Mutational analysis of a minibinder against Lactococcus Pai 1

A phenylalanine on a target β-strand is the most distinctive residue of this site: its backbone pairs with a binder strand, while its ring meets side chains from that strand, a loop and a helix. The target is protease synthase and sporulation negative regulatory protein Pai 1 from Lactococcus, and the binder is a 94-residue miniprotein. All structures and binding outcomes here are computational predictions, not measurements.

Target sequence: MTALQGLSIETFTETFGEQNPKADLNLYLKTAFSIHKLRQELDNPNNKFYFVFYEEFLVGYTKLKETKIHRNLVHYNTLEVERIYVKKEFQGCGIGKYLLEYACNKGRQLHKDYVYLSVWEKNEKALGFYKSQKFIESGKRVFNLGTLPQNDLIMMKKIGK

Starting binder sequence: RLEIAGEYTLPDGERIFPLPPDRRRDGSPPPPPGVIVIDPRGRIRDAPITRDDFRELRRLLRVLDEAQRRGLPRSPRARRARRRLRRVLRRIFA

This is the structural model for those sequences.
């Protein structure tokens, strides 16, 4: 558990640490990546963690979550990309695309209708990337970084038909 | 070359999660890799492991994954890999 906690904290801090107030970041880290929270995530069979290696080195990871959405009186089975992280020194090398294609293929193997994710509305780089991968803005939700509410955009890609 | 590793599920339902080592940017020694094992009842065990044990676990899980992809989960090679995997895990969690 401590190894997964350390990995999660390090990867999140490397991705978001320079762009966010330290107090809100630290509060989020203590709650979201507590041993108790991570144990709950692993205990849920709908949560899957995948690690990307370049040779022996971790260069990224994703957390996928099986879920359902209700749309137009129809239940759709979905796969959420809840976390997608690429280490800073490996960004721009196609690893994010590789992880998203992996997630889409997993969704197809699991007979899901959609893959979806949320992204901070002001993260223009990530938004451009997801649009380039054929994700479509399909809604909004609030994400709390500690006590700081942020507006996230829901991005969806249809993978079933 | 890029490689993705997730959990591996044994035939008895046990789920195995090798946790990779991570490189520190300041040149300090990286934290040790780990392993998480989830039994069929959902009980979670974890431990730090040596880099040699991490390499061995990855090698064994790669053999087992390949055997499953080929439709040969009961081959002698797959059976040897499962036996060795269980010995390694018993030593780690002894």
């Amino acid at each position: 558990m401590t190894a997964l906690q350390g990995l999660s904290i390090e990867t999140f801090t490397e991705t978001f640490g320079e762009q966010n107030p330290k107090a809100d970041l630290n509060l989020y880290l203590k709650t979201a990546f507590s041993i108790h929270k991570l144990r709950q995530e692993l205990d849920n069979p709908n949560n899957k963690f995948y690690f990307v290696f370049y040779e022996e080195f971790l260069v990224g990871y994703t957390k996928l979550k099986e879920t359902k959405i209700h749309r137009n009186l129809v239940h759709y089975n979905t796969l959420e990309v809840e976390r997608i992280y690429v280490k800073k020194e490996f960004q721009g090398c196609g690893i994010g695309k590789y992880l998203l294609e992996y997630a889409c293929n997993k969704g197809r193997q699991l007979h899901k209708d959609y893959v979806y994710l949320s992204v901070w509305e002001k993260n223009e780089k990530a938004l451009g990337f997801y649009k380039s991968q054929k994700f479509i803005e399909s809604g909004k939700r609030v994400f709390n970084l500690g006590t700081l509410p942020q507006n996230d955009l829901i991005m969806m890609k249809k993978i079933g038909k | 070359r890029l490689e993705i590793a997730g959990e591996y599920t044994l035939p008895d339902g046990e789920r195995i999660f090798p946790l990779p080592p991570d490189r520190r940017r300041d040149g300090s020694p990286p934290p040790p890799p780990g392993v998480i094992v989830i039994d069929p009842r959902g009980r979670i065990r974890d431990a730090p492991i040596t880099r040699d044990d991490f390499r061995e676990l990855r090698r064994l899980l790669r053999v087992l994954d390949e055997a499953q992809r080929r439709g040969l989960p009961r081959s002698p090679r797959a059976r040897r890999a499962r036996r060795r995997l269980r010995r390694v895990l018993r030593r780690i969690f002894a």

In the starting design, binder E3 and A5 form backbone hydrogen bonds with target F53, the phenylalanine above, and F51, respectively. Binder L2 and I4 lie against a tyrosine-rich surface that includes target Y50, Y54, Y98 and Y102. Binder F17, L19 and P20 cover a hydrophobic patch around target L4, L42 and F51, while binder D46 meets target M1. Each trial mutates the best binder so far, called the baseline, and is compared with it.

Trial 1 introduces E3I/R15E/L19F, and predicted binding is reduced. The variant cannot be placed reliably on the target, so its contacts are unknown. R15E would remove a like-charge pairing with target K48, but a phenylalanine may be too bulky where binder L19 fits against target A3, L4 and F51. Neither effect can be separated from that of E3I, and the starting design remains the baseline.

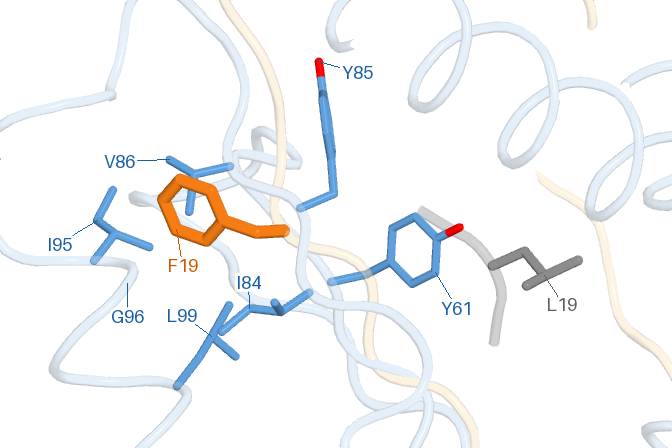
L19F overlaid on the earlier pose, with the old side chain gray, the new one orange, and target residues including Y61, I84, Y85 and I95 blue. Only one of the repeated predictions is pictured each time, with dashes for its possible hydrogen bonds; only those that persist from model to model count as bonds in the text.

Trial 2 makes the loop mutation P20N, which is predicted to bind better. The proline rests against target F51, F53 and L58; the asparagine instead hydrogen-bonds to the backbone of target E56 and pairs its own backbone with that of L58. Unlike proline, asparagine has a backbone NH to donate, and in this setting the polar bonds may outweigh the lost packing. Binder I4, L19 and P21 also gain contacts, and binder R15 and D22 no longer sit close to the like charges of target K48 and E10. P20N enters the baseline.

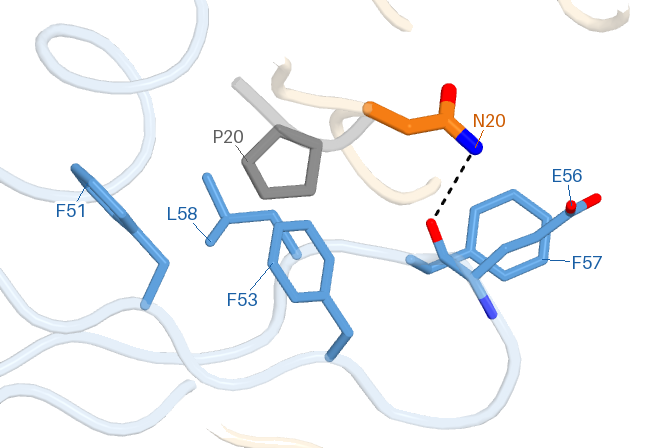
P20N with target F51, F53, E56, F57 and L58.

Trial 3 combines G6W/D46Y/F54W, and predicted binding is greatly reduced. In the baseline, binder G6 only grazes target F49 and Y50, binder D46 touches target M1 and forms a salt bridge with R39, and binder F54 leans on target F53 and E56. No dependable complex emerges for the variant. Crowding by the larger rings and loss of the salt bridge are both plausible causes, and the mutations are dropped.

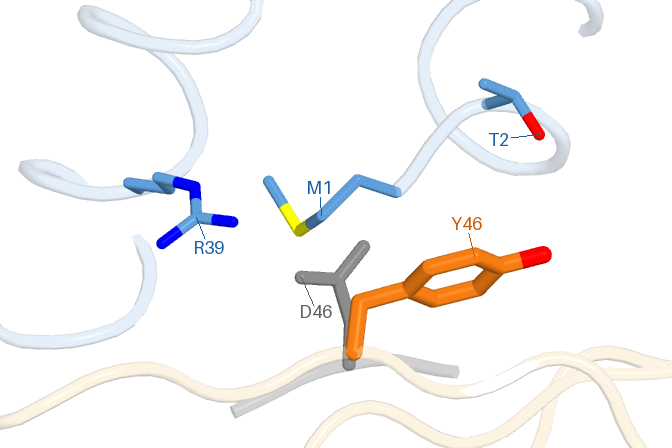
D46Y overlaid on the earlier pose, with target M1, T2 and R39.

In trial 4, R25E/D46T is predicted to bind much worse and is discarded. Its position on the target is uncertain, so only the old contacts offer clues. Binder R25 lies near target K88 and against E89, where a glutamate could exchange one repulsion for another. Threonine at binder position 46 lacks the charge that pairs with target R39.

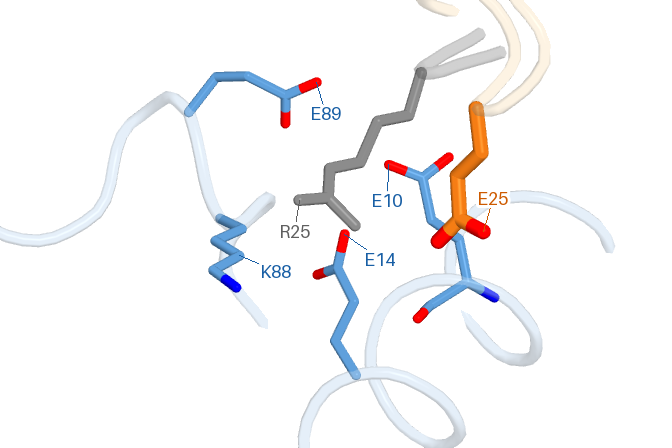
R25E overlaid on the earlier pose, with target E10, E14, K88 and E89.

Trial 5 tests A5Q and leaves predicted binding essentially unchanged. Like alanine, the glutamine makes the backbone hydrogen bond to target F51 and lies against F53. This strand position appears to have room for a longer side chain without benefiting from it, and the baseline keeps A5.

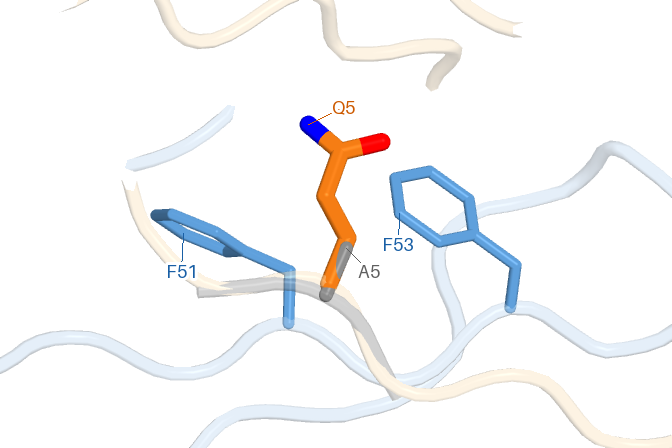
A5Q with target F51 and F53.

With E3R, in trial 6, predicted binding is sharply reduced. Binder E3 pairs with target F53 through its backbone, a bond that arginine could in principle also make, yet the variant has no reliable bound arrangement. The contacts do not explain the loss, although the charge reversal may play a part. E3 is retained.

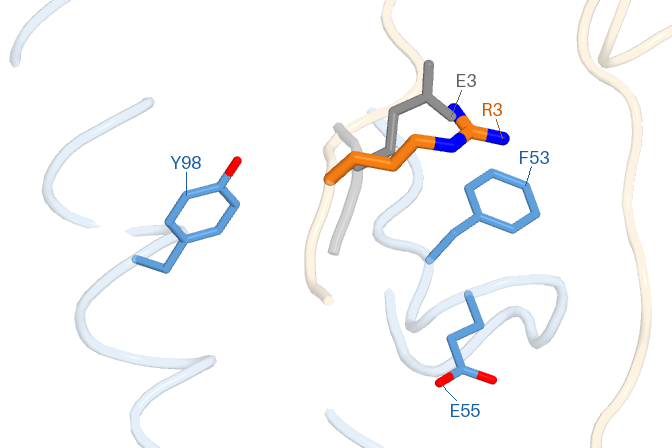
E3R with target F53, E55 and Y98.

Trial 7 makes D46A, and the variant is predicted to bind much worse. Alanine removes the carboxylate that pairs with target R39 and offers less surface to target M1, and the binder no longer docks convincingly. This single mutation shows that the aspartate matters to the prediction, probably through that salt bridge. Its loss may also have contributed in trials 3 and 4. The baseline keeps D46.

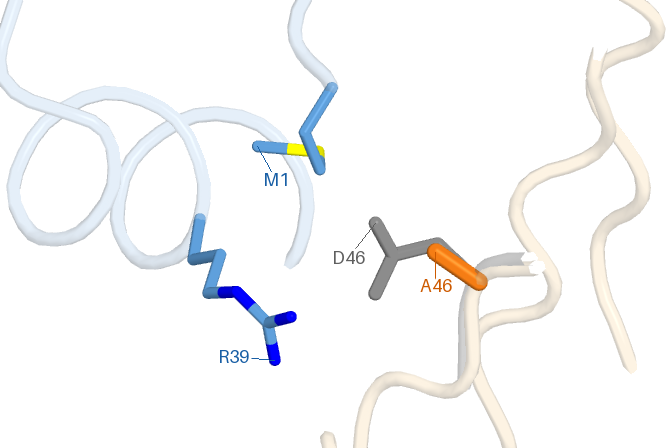
D46A with target M1 and R39.

Trial 8 introduces V37I, with predicted binding about the same. Neither valine nor isoleucine at this binder strand position makes lasting contact with the target, which may be why the extra carbon is tolerated. A salt bridge appears between binder R25 and target E89 without evident benefit, and V37I is not carried forward.

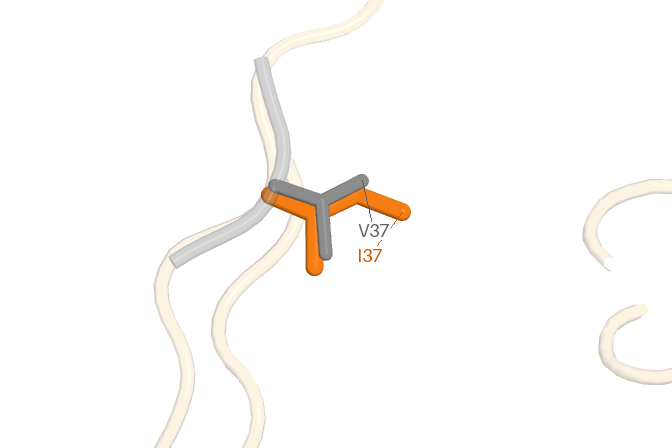
V37I, with no target residue near enough to be drawn.

In trial 9, A5G is predicted to bind worse and is set aside. Glycine preserves the backbone bond to target F51 but has no side chain to lay against F53. Contacts of binder I4 with target L99 and of binder L19 with target L58 also disappear. Since alanine and glutamine perform alike, the position seems to need at least a β-carbon, either to touch the ring or to keep the strand from becoming too flexible.

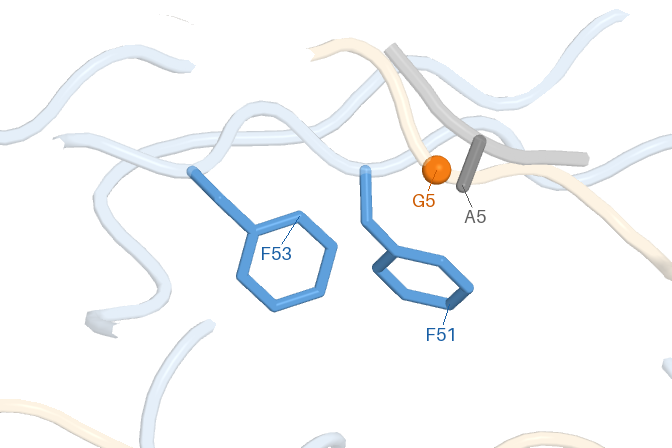
A5G with target F51 and F53.

Trial 10 combines A5Q/L19V/N20P, and predicted binding is improved. Binder Q5 keeps the alanine's contacts. The smaller V19, a residue well suited to strands, stays on target A3 and exchanges F51 and L58 for L4. The restored P20 gives up the asparagine's hydrogen bonds and again covers target F51, F53 and L58. Elsewhere, binder F17 reaches target F49 and binder D22 reaches target L7, although the losses include the backbone bond between binder R1 and target E55.

Valine and proline may together fit this hydrophobic patch better, which would explain how reversing an earlier gain can be part of an improvement. L19V is not tested alone, however, so the credit belongs to the set, which becomes the baseline.

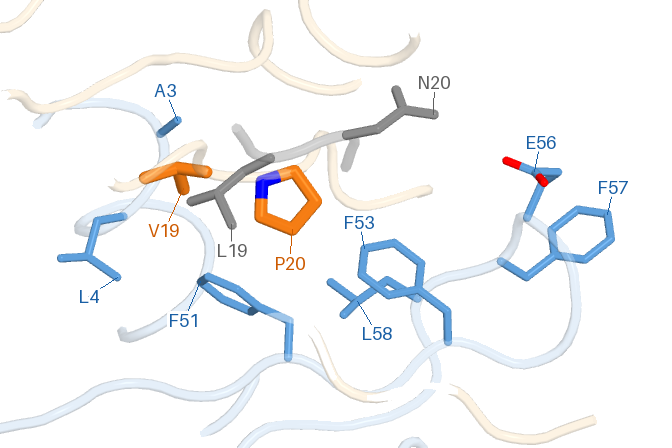
L19V/N20P with target residues including A3, L4, F51, F53 and L58.

Trial 11 tests E7V/D22W/F54E, and predicted binding is greatly reduced. Binder V7 loses the glutamate's salt bridge to target K48 and only brushes F49. Binder W22 spreads over target L7, E10, T11, L58 and Y85 but forfeits the salt bridge to K87, while binder E54 loses the aromatic contact with target F53. The added tryptophan surface apparently cannot offset these losses, whose separate weights are unknown. The baseline stands.

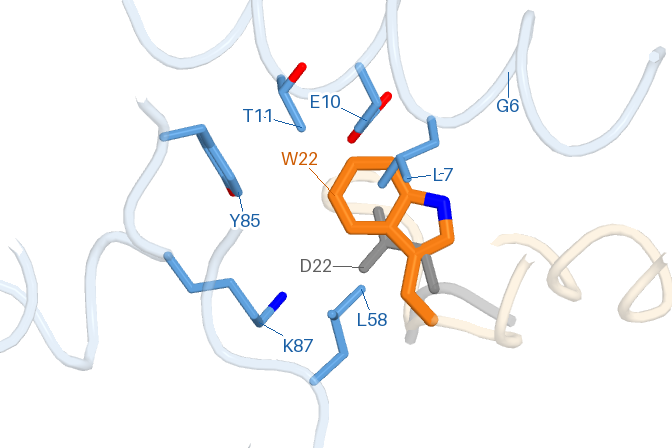
D22W with target residues including L7, E10, T11, L58, Y85 and K87.

In trial 12, I4L/G42Y/R58W is predicted to bind much worse and is not kept. In the baseline, binder I4 sits among target Y50, Y98 and Y102, and binder G42 skims target D43. Binder R58 lies on target F53, hydrogen-bonds to the E55 backbone and forms a salt bridge with E56. The variant gives no trustworthy complex, so an altered strand fit, crowding by tyrosine and loss of the arginine's polar bonds all remain possible.

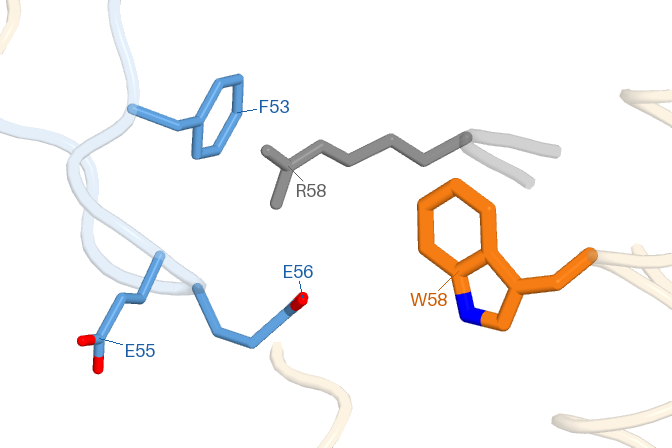
R58W overlaid on the earlier pose, with target F53, E55 and E56.

Trial 13 introduces Q5A/D46L, and predicted binding is strongly reduced. No clear binding mode is found, but a leucine side chain could supply neither a hydrogen bond to the target M1 backbone nor a salt bridge to R39, both of which binder D46 makes. Given trials 5 and 7, D46L is the likelier cause, though it is not isolated here. Both mutations are dropped.

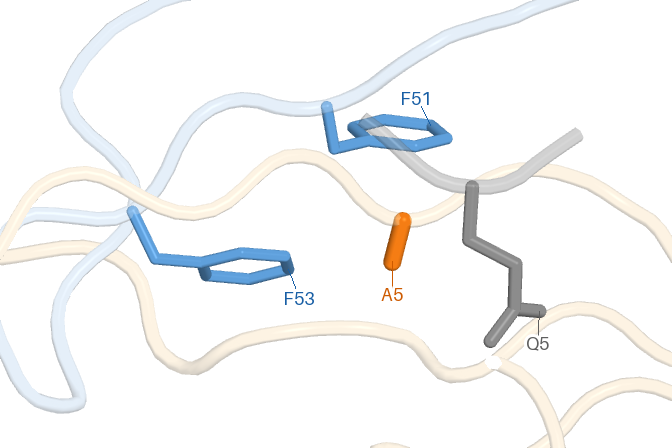
Q5A with target F51 and F53.

With G6P/F17W, trial 14 yields a variant predicted to bind much worse. Binder F17 nestles among target L4, L42, F49 and F51, where tryptophan may not fit. Proline in place of binder G6, beside target F49 and Y50, could distort the backbone just after the paired strand. The variant's placement is too uncertain to check either idea, and the baseline is unchanged.

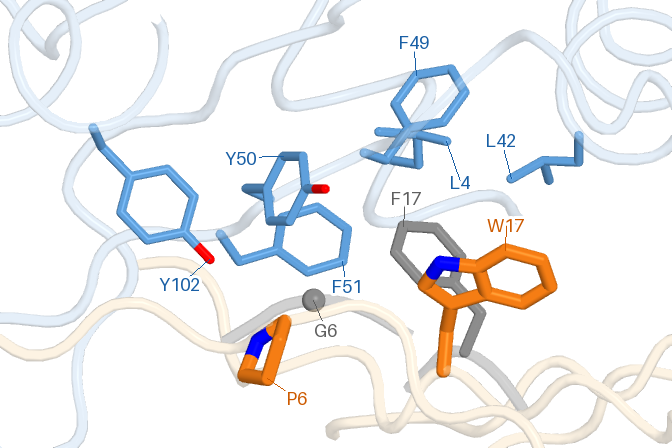
G6P/F17W with target L4, L42, F49, Y50, F51 and Y102.

Trial 15 makes P21A/D65T, and predicted binding is greatly improved. Binder P21, in a loop, has only glancing contact with target L58, and A21 has no persistent contact; binder position 65, in a helix, has none before or after. A salt bridge from binder R24 to target E10 disappears, as does a like-charge approach of binder R25 to target K88. These contacts do not account for the gain, which may be an indirect effect on loop shape or overall charge. Both mutations are kept.

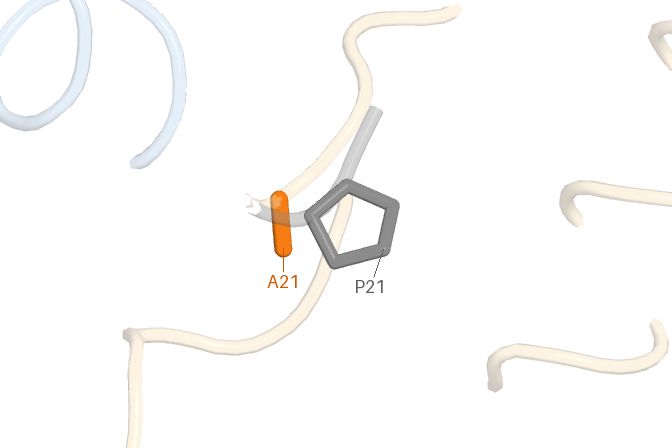
P21A, with no target residue near enough to be drawn.

The trial 15 design is the best overall. It differs from the start by A5Q/L19V/P21A/D65T, with proline restored at position 20. Its interface is modelled with confidence, and it is predicted to bind much better than the starting design.

Final binder sequence: RLEIQGEYTLPDGERIFPVPADRRRDGSPPPPPGVIVIDPRGRIRDAPITRDDFRELRRLLRVLTEAQRRGLPRSPRARRARRRLRRVLRRIFA

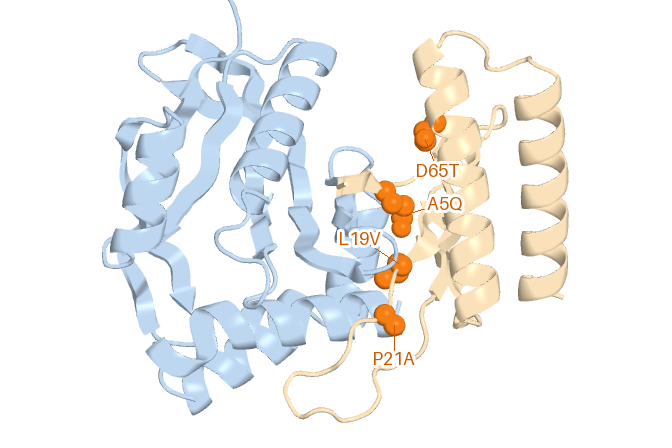
The final complex, with the target pale blue, the binder pale orange and the side chains that differ from the start as orange spheres.

Against this target, the predictions favor a binder strand that pairs with target F51 and F53, with glutamate over arginine at position 3 and alanine or glutamine over glycine at position 5. They also favor aspartate at binder position 46, facing target M1 and R39, since every variant lacking it is predicted to bind much worse. In the best design, aliphatic binder L2 and I4 meet the target's tyrosines, binder F17, V19 and P20 cover the hydrophobic patch, binder F54 and R58 lie against target F53, and binder D22 pairs with target K87. Support for these side chains comes mainly from modelled contacts and combined mutations, and binder A21 and T65 are favored only as a pair. The predictions argue against adding bulk: every variant with a new or larger aromatic side chain fares worse, although each also carries other mutations.